# Nanobody mutations against a Bradyrhizobium Ig-like domain

The target, an Ig-like domain-containing protein from Bradyrhizobium: MISTFTKTIGIVVFAGLVMAGPAAARSCIVPNIKTLDNQTVSGTMYVVSGKSCSIIVTSTRGPIFSARVVTPPSKGSVSINGNRVVYVARPGYIGDDRFVYARQGLDTINRPITRTIDVSVKVSDRL

The starting nanobody: DVQLQASGGGSVQAGGSLRLSCVASQNISSFFLAGWYRQVPGSQRERVALILDDYTLYAGSVEGRFTISRDNAKNSIYLQMNNLKPEDSAVYYCRAARSGVYWGQGTQVTVSS

In silico complex, binder last:
């Protein structure tokens, strides 16, 4: 499809250009997770096999100093990368997985809080 | 193995309505994904509507006109298509997934101006 660039397997992907595909060919859907101070809440992640899916750890509800993996997944892998919790689905695996992560921070009056998310992962061949 | 049988396609004039049905050969209550996709010749199959557990999403081109639903008691997935446009003409495929992925045969929808 890309003309001259693909002939040399030019990796050249337009620098800084993000092509929004038709109907957003998605590999990652994370419905909004409403966290609660000092509680564990549930979250769900839908990801395509062999792809990565991340959850953004924002500071909109007070500062966050760290995030950590509390319980690693059994099928894929999870890591913390900057402000993202990144799950990588095992290539070829379709089914369920699970991990738990926690965010340490302060509330709006500077008291230490932890927000913990128990993530159910659903891995499919496409979304 | 789960088999999906799609039906309800046909020909309709623009502005008309159709309801697609997809009946599964097994209980689908454990499926986290139920959906409809469509394909015109020469293009890739595109997502139209999905149910992911309690979360629904639609392609922007059909939002407000199409409604996906599932009835676990009837092992069925539905697509109500209102205010149909010629651009909606395609083969429509139902899909369900849990640990495996299953597709129905296509049902043709043809919308004439």
């Amino acid at each position: 499809m890309i003309s001259t660039f693909t002939k040399t397997i030019g990796i050249v992907v337009f620098a800084g250009l993000v092509m929004a595909g038709p109907a957003a060919a998605r590999s990652c859907i994370v419905p909004n997770i409403k966290t609660l101070d000092n509680q564990t809440v549930s979250g769900t992640m839908y990801v395509v096999s062999g792809k990565s899916c991340s959850i953004i750890v924002t500071s909109t509800r007070g500062p966050i100093f760290s995030a950590r993996v509390v319980t690693p997944p059994s099928k894929g892998s999870v890591s913390i990368n900057g402000n993202r919790v990144v799950y990588v689905a095992r290539p070829g695996y379709i089914g369920d997985d699970r991990f738990v992560y926690a965010r340490q921070g302060l509330d709006t009056i500077n008291r230490p809080i932890t927000r913990t998310i128990d993530v159910s992962v659903k891995v499919s061949d496409r979304l | 193995d789960v088999q999906l049988q799609a039906s309800g396609g046909g020909s309709v004039q623009a502005g008309g309505s159709l309801r697609l049905s997809c009946v599964a050969s097994q209980n689908i209550s454990s499926f986290f994904l139920a959906g409809w996709y469509r394909q015109v010749p020469g293009s890739q199959r595109e997502r139209v509507a999905l149910i992911l557990d309690d979360y629904t999403l639609y392609a922007g081109s059909v939002e407000g006109r199409f409604t996906i639903s599932r009835d676990n008691a009837k092992n069925s997935i539905y697509l109500q298509m209102n205010n149909l446009k010629p651009e909606d003409s395609a083969v429509y495929y139902c899909r369900a997934a849990r640990s495996g992925v299953y597709w129905g045969q296509g049902t043709q929808v043809t919308v004439s101006s």

The target's site combines strand residues, including Tyr46, Lys122 and Ser124, with loop residues such as Ile29, Pro31, Ile94 and the terminal Asp125, Arg126 and Leu127. The binder meets it with all three CDR loops and some framework. Residues are numbered sequentially along each chain, without an antibody scheme.

Nothing here is tested at the bench: every structure and every change in binding is computed. Each trial mutates the parent, the best binder so far.

1. Would swapping the parent for the Asp53→Phe, Val101→Tyr variant improve binding? No, the prediction is a large setback, with no reliable placement on the target. In the parent, CDR2's Asp53 hydrogen-bonds to the target's Tyr46 and forms a salt bridge with its Lys122, neither of which phenylalanine can do. CDR3's Val101 rests against the target's Ile94 and Asp125, where tyrosine may be too bulky.

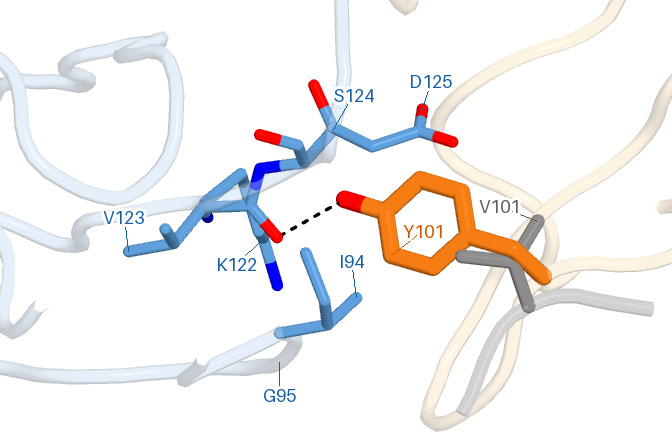
Val101→Tyr near the target's Ile94 and Asp125, with the old side chain gray, the new one orange and target residues blue. Here and below, any dashes link polar atoms that lie close in one sampled model; only those that persist from model to model count as bonds in the text.

2. Are Thr56→Ile and Ala97→Val bad news for binding? No, they are predicted to be good news, and this variant becomes the parent. In CDR3, Ala97 only grazes the target's Ser124, while the larger valine sits against it, plausibly filling a gap. The binder's Phe32 also gains the target's Val123, though its Leu52 loses the target's Ile29. Position 56 in CDR2 makes no lasting contact either way, so its share is unknown.

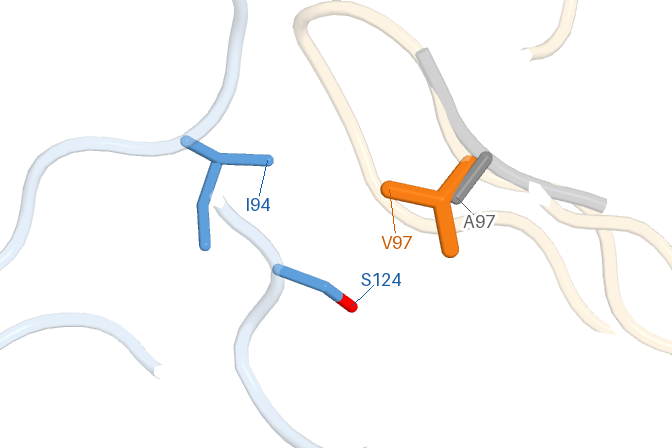
Ala97→Val beside the target's Ile94 and Ser124.

3. What's the verdict on Phe32→Asp with Tyr55→Phe? Very unfavourable in the model, which finds no convincing complex. The parent's Phe32, in CDR1, lies across the target's Tyr46, Lys122, Val123 and Ser124, and its Tyr55, in CDR2, covers the target's Ile29 and Pro31. Replacing a broad ring with a small charged group seems more disruptive than removing a hydroxyl, but the mutations are not separated.

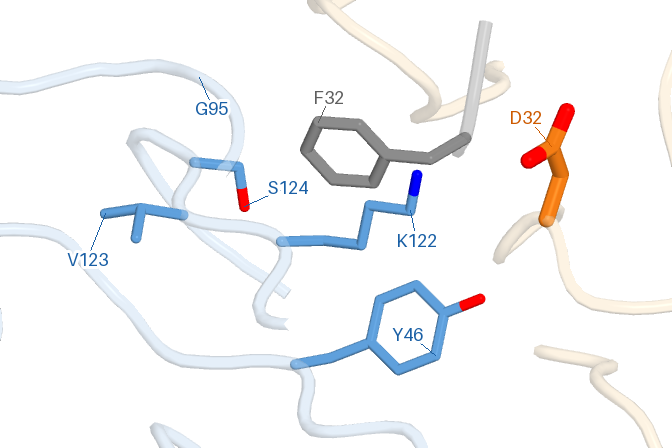
Phe32→Asp with the target's Tyr46, Lys122, Val123 and Ser124.

4. Do Leu52→Ala and Val101→Gly strengthen or weaken the complex? They are predicted to weaken it greatly. In CDR2, Ala52 still touches the target's Tyr46 but lacks leucine's backbone hydrogen bond to it, and the binder's Asp53 lets go of that tyrosine too. Gly101 loses contact with the target's Asp125. New hydrogen bonds from the binder's Asp54 to the target's Thr44 and Tyr46 suggest that CDR2 has shifted.

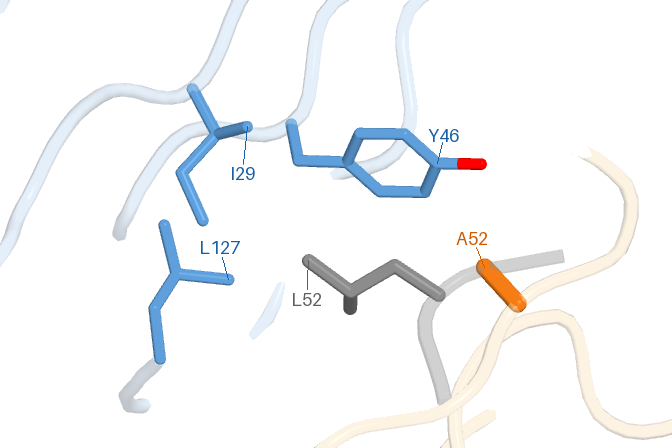
Leu52→Ala among the target's Ile29, Tyr46 and Leu127.

5. Would the Leu50→Ile, Arg95→Asn variant bind less well than the parent? No, it is expected to bind about as well, and the parent stays. In CDR2, Ile50 keeps the hydrophobic contact with the target's Leu127. In CDR3, Asn95 gives up arginine's salt bridge with the target's Asp125 and hydrogen bonds to its Ser124 and Arg126. It also removes a positive charge from beside that Arg126, which may offset the loss.

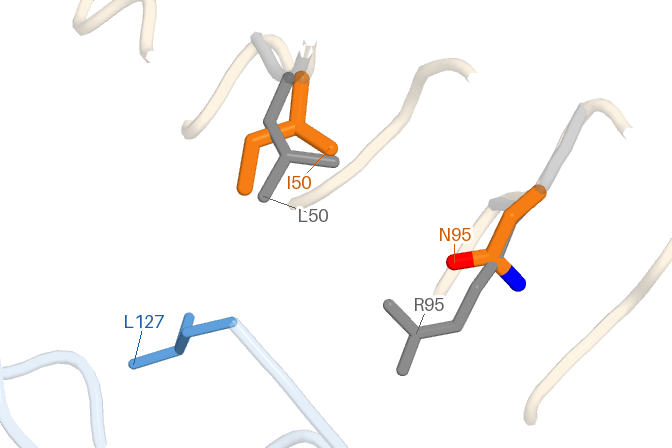
Arg95→Asn and Leu50→Ile with the target's Leu127, the old binder laid onto the new pose.

6. Would Leu50→Lys with Val97→Ile be an improvement on the parent? No, it is a major predicted setback, leaving the binding position uncertain. Lysine brings a charge where leucine meets the target's nonpolar Leu127, a likely mismatch. Isoleucine adds a carbon where valine meets the target's Ser124, and could also contribute.

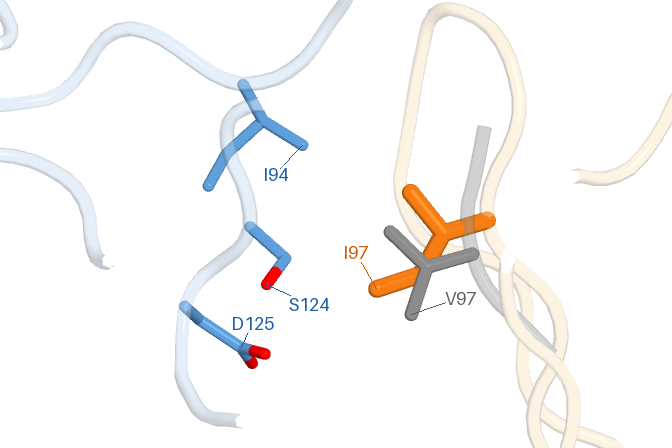
Val97→Ile near the target's Ile94, Ser124 and Asp125.

7. Do Leu57→Val and Val101→Ala spell trouble for binding? No, predicted binding improves, and both pass into the new parent. Position 57 in CDR2 skims the target's Arg26 and Ile29 before and after. Ala101 only brushes the target's Ile94 and Asp125, where valine pressed on Asp125. The binder's Leu52 regains the target's Ile29, while its Arg95 loses hydrogen bonds. Smaller side chains may let the loops settle, but the contacts offer no clear explanation.

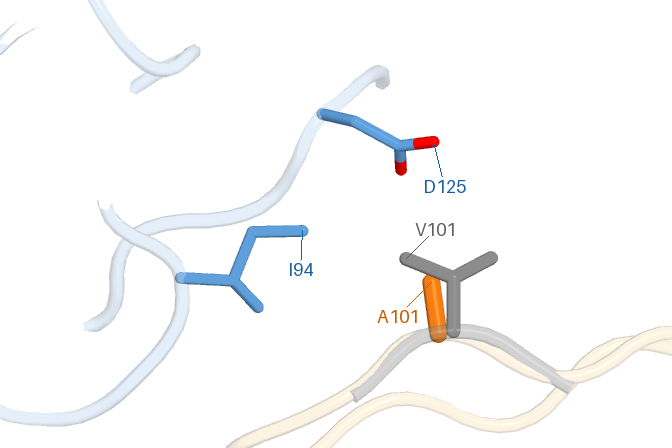
Val101→Ala beside the target's Ile94 and Asp125.

8. How do Phe32→Ala and Leu52→Tyr fare? Very poorly in the prediction, which yields no trustworthy arrangement of the two chains. Both parent residues touch the target's Tyr46, and Leu52 also reaches its Ile29. Alanine removes a ring on one side while tyrosine adds one on the other, so a cavity, crowding or both could be responsible.

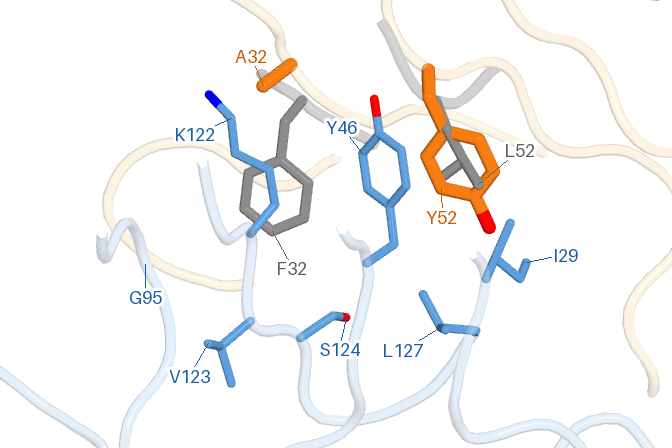
Phe32→Ala and Leu52→Tyr around the target's Ile29, Tyr46 and Lys122, the variant laid onto the earlier design's pose.

9. Is the complex stronger or weaker with Leu50→Ile and Val97→Tyr? Neither, by prediction, so the parent is kept. Tyr97 reaches beyond the target's Ser124 to its Ile94 and Asp125, hydrogen-bonding to the Asp125 backbone. Meanwhile Ile50 draws back from the target's Leu127, and the binder's Leu52 loses its backbone bond to the target's Tyr46. Position 97 appears to have room for a ring, with gains and losses roughly balancing.

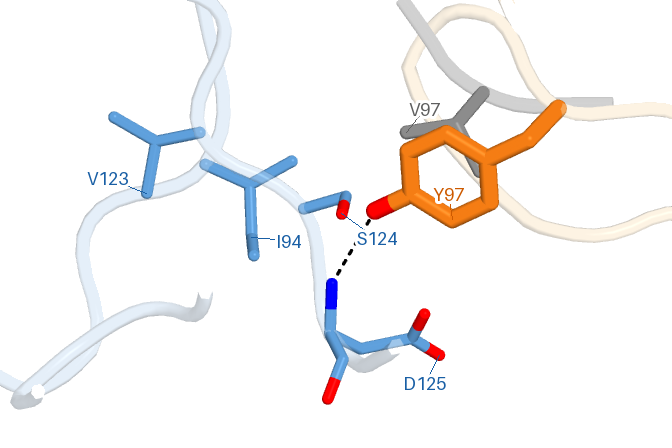
Val97→Tyr with the target's Ile94, Val123, Ser124 and Asp125.

10. Would the Leu33→Ala, Gly100→Ser variant bind less well than the parent? Yes, the model has it binding less well. CDR1's Leu33 lightly touches the target's Ser124, Arg126 and Leu127, which alanine no longer reaches. Position 100 in CDR3 stays at the edge of the target's Ile94. The binder's Phe32 and Leu52 lose the target's Val123 and Ile29 respectively, so the mutations may disturb the support for neighbouring contacts.

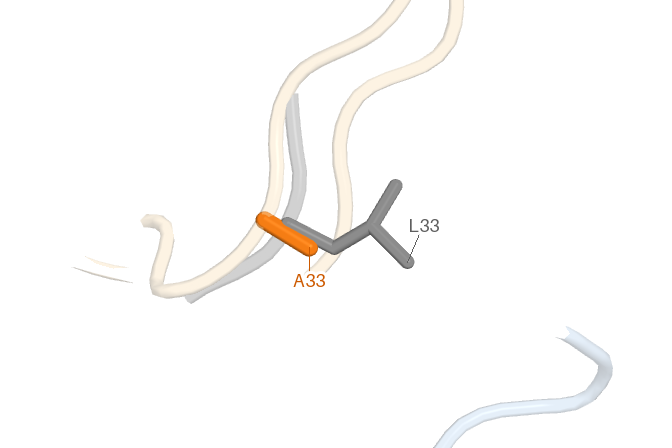
Leu33→Ala, with the old binder laid onto the new pose and no target residue close enough to draw.

11. Would trading the parent for Ser99→Lys with Ala101→Gly help? No, it is a predicted setback. In CDR3, Ser99 grazes the target's Ile94 and Gly95, and lysine keeps only the faint Ile94 contact. Gly101 loses alanine's light touch on the target's Ile94 and Asp125. Glycine may loosen the loop, and lysine adds positive charge against an already basic target, but neither explanation is tested alone.

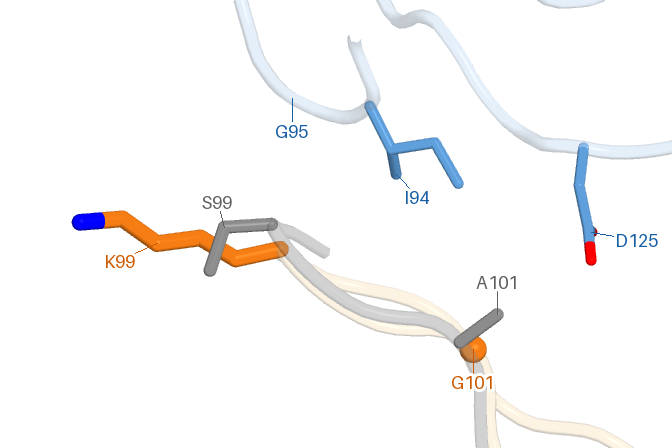
Ser99→Lys and Ala101→Gly near the target's Ile94, Gly95 and Asp125.

12. Is Tyr55→Val with Arg95→Gly bad news? Yes, very bad news for predicted binding, and no dependable complex emerges. Valine offers less surface than tyrosine to the target's Ile29 and Pro31, and glycine removes the salt bridge to its Asp125. Since trial 5 tolerates losing that bridge, the missing ring or glycine's flexibility is a likelier cause.

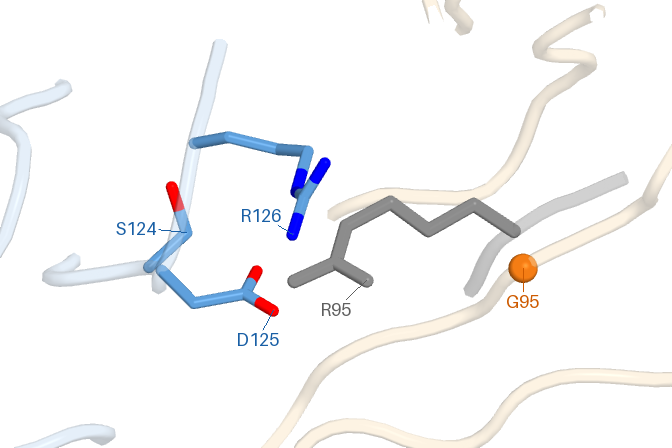
Arg95→Gly beside the target's Ser124, Asp125 and Arg126.

13. What's the verdict on Leu50→Thr with Asp53→Asn? Neutral: computed binding is about unchanged, and the parent stands. Asn53 touches and hydrogen-bonds to the target's Tyr46 just as aspartate does, suggesting that the charge is dispensable. Thr50 has little contact with the target's Leu127, but the binder's Leu33 closes in on it, perhaps compensating.

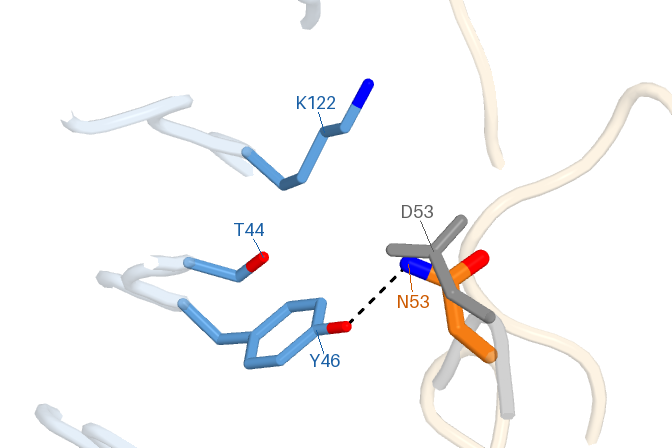
Asp53→Asn with the target's Thr44, Tyr46 and Lys122.

14. Do Leu52→Ile and Ser99→Thr tighten or loosen the complex? They loosen it sharply in the model. Ile52 stays against the target's Tyr46 but loses the backbone hydrogen bond and the contact with the target's Ile29. Thr99, like serine, merely skims the target's Ile94 and Gly95. This points tentatively to position 52, where branching nearer the backbone may spoil the fit.

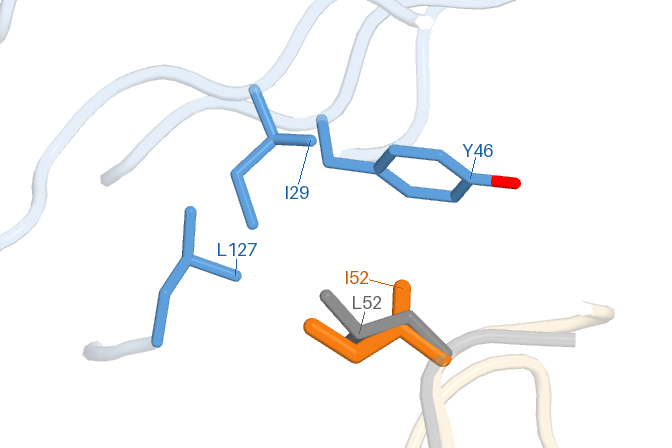
Leu52→Ile among the target's Ile29, Tyr46 and Leu127, the old binder laid onto the new pose.

15. Would the Phe32→Gln, Leu52→Met variant bind less well than the parent? Yes, far less well by prediction. Gln32 keeps the target's Lys122 and hydrogen-bonds to its Gly95 backbone and Asp96, but leaves its Tyr46, Val123 and Ser124. Met52 retains the target's Ile29 and Tyr46 without the backbone bond. The new polar contacts seem a poor exchange for the weakened hold around that tyrosine.

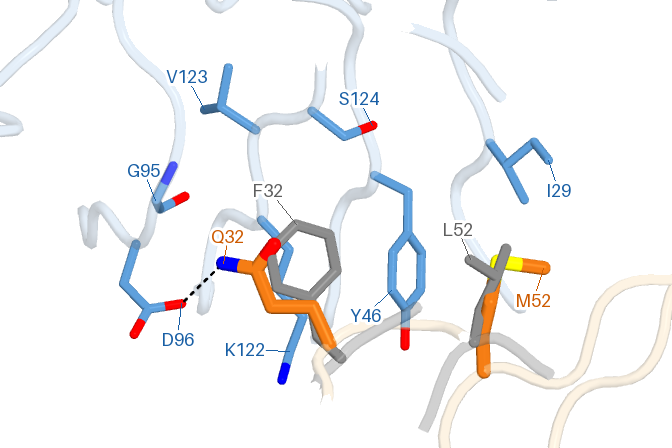
Phe32→Gln and Leu52→Met with the target's Ile29, Tyr46, Gly95, Asp96 and Lys122.

16. Would Arg98→Ile with Gly100→Tyr give a better binder? No, the predicted setback is large, and the binder has no well-defined position on the target. Both CDR3 residues are only marginally in contact with the target's Ile94 in the parent, so lost contacts explain little. Bulky hydrophobic replacements may distort the loop, especially if it relies on glycine's backbone freedom.

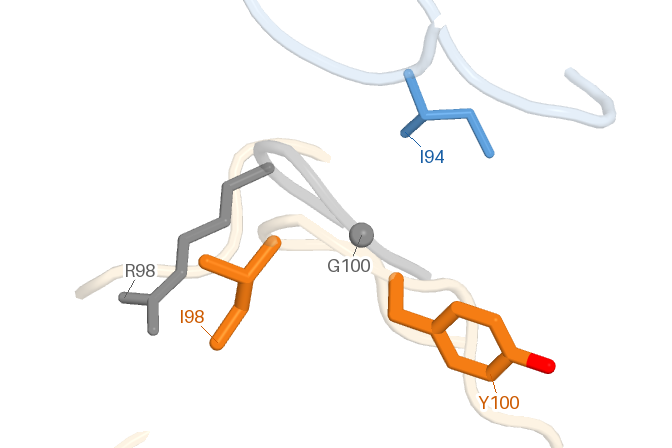
Arg98→Ile and Gly100→Tyr near the target's Ile94.

17. Are Ile28→Val and Ser99→Asp bad for binding? They are predicted to be neither good nor bad, and the parent remains. Position 28 in CDR1 has no persistent target contact with either side chain. Asp99 brushes the target's Ile94 and Gly95 as serine does, and its charge finds no partner.

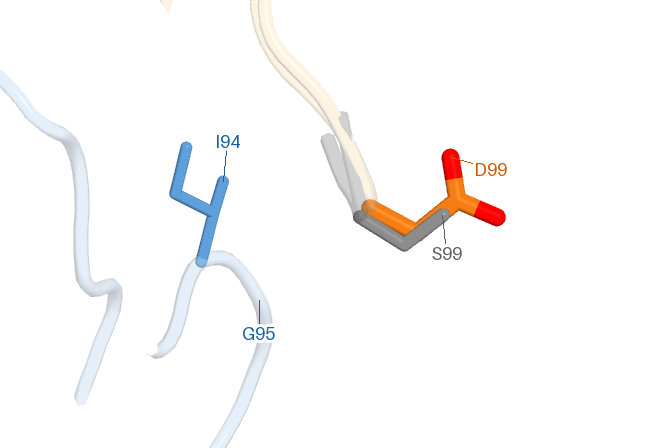
Ser99→Asp beside the target's Ile94 and Gly95.

18. What should we make of Ala34→Leu with Ser99→Asp? It is favourable: modelled binding improves, making this the new parent. Asp99 again just skims the target's Ile94 and Gly95, and position 34 in CDR1 has no lasting target contact before or after. The contacts do not explain the gain. Comparison with trial 17 suggests Leu34, perhaps through better packing inside the nanobody, though it is never tried alone.

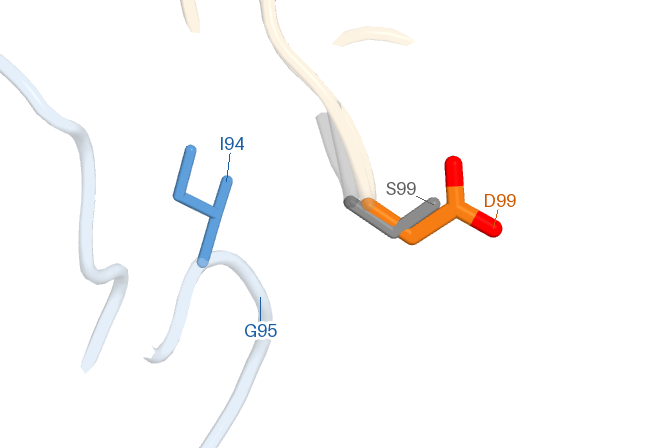
Ser99→Asp near the target's Ile94 and Gly95.

19. Do Leu52→Met and Val97→Gln strengthen or weaken the complex? The prediction is a much weaker complex. Gln97 keeps valine's contact with the target's Ser124, and Met52 still meets the target's Ile29 and Tyr46. As in trial 15, however, the backbone bond to that tyrosine disappears and the binder's Asp53 no longer rests against it. Trial 9 tolerates losing the bond, so the wider fit of CDR2 probably matters too.

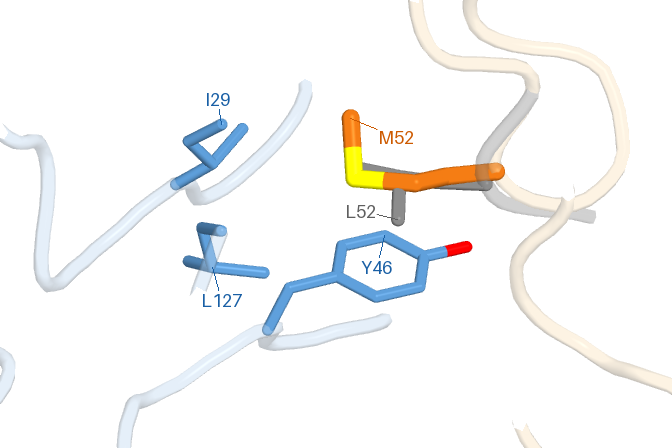
Leu52→Met among the target's Ile29, Tyr46 and Leu127.

The best design overall comes from trial 18 and carries Ala34→Leu, Thr56→Ile, Leu57→Val, Ala97→Val, Ser99→Asp and Val101→Ala. It is predicted to bind far better than the start, with a confidently modelled interface.

Its sequence: DVQLQASGGGSVQAGGSLRLSCVASQNISSFFLLGWYRQVPGSQRERVALILDDYIVYAGSVEGRFTISRDNAKNSIYLQMNNLKPEDSAVYYCRAVRDGAYWGQGTQVTVSS

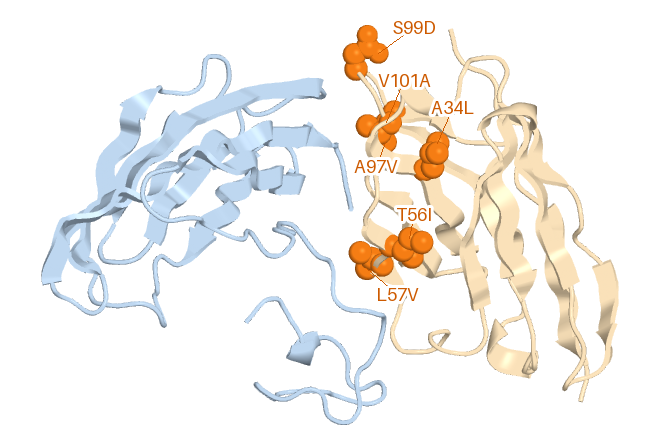
The whole final complex, with the target pale blue, the binder pale orange and side chains that differ from the start as orange spheres.

What does this target want from a binder? The predictions favour a close, largely hydrophobic fit around its Tyr46. On the binder, that means an aromatic Phe32 spanning the target's Tyr46 and Lys122 to Ser124, Leu52 against its Ile29 and Tyr46, and Tyr55 over its Ile29 and Pro31. Every variant replacing one of these fares much worse, although each carries a second mutation. Binder position 53 suits a small hydrogen-bonding side chain, aspartate or asparagine.

At the target's terminal end, the predictions favour an uncharged binder residue at 50 facing Leu127 and valine at 97 against Ser124, with tyrosine tolerated there. The binder's framework Tyr37 and Trp103 lie against the target's Arg126, while its Arg95 salt bridge appears optional. Leucine at binder positions 33 and 34, glycine at 100 and alanine at 101 accompany the best result. The models argue against lysine at 50 or 99, bulky residues at 100 or 101, glycine at 101, and trading the fit around the target's Tyr46 for extra polar contacts.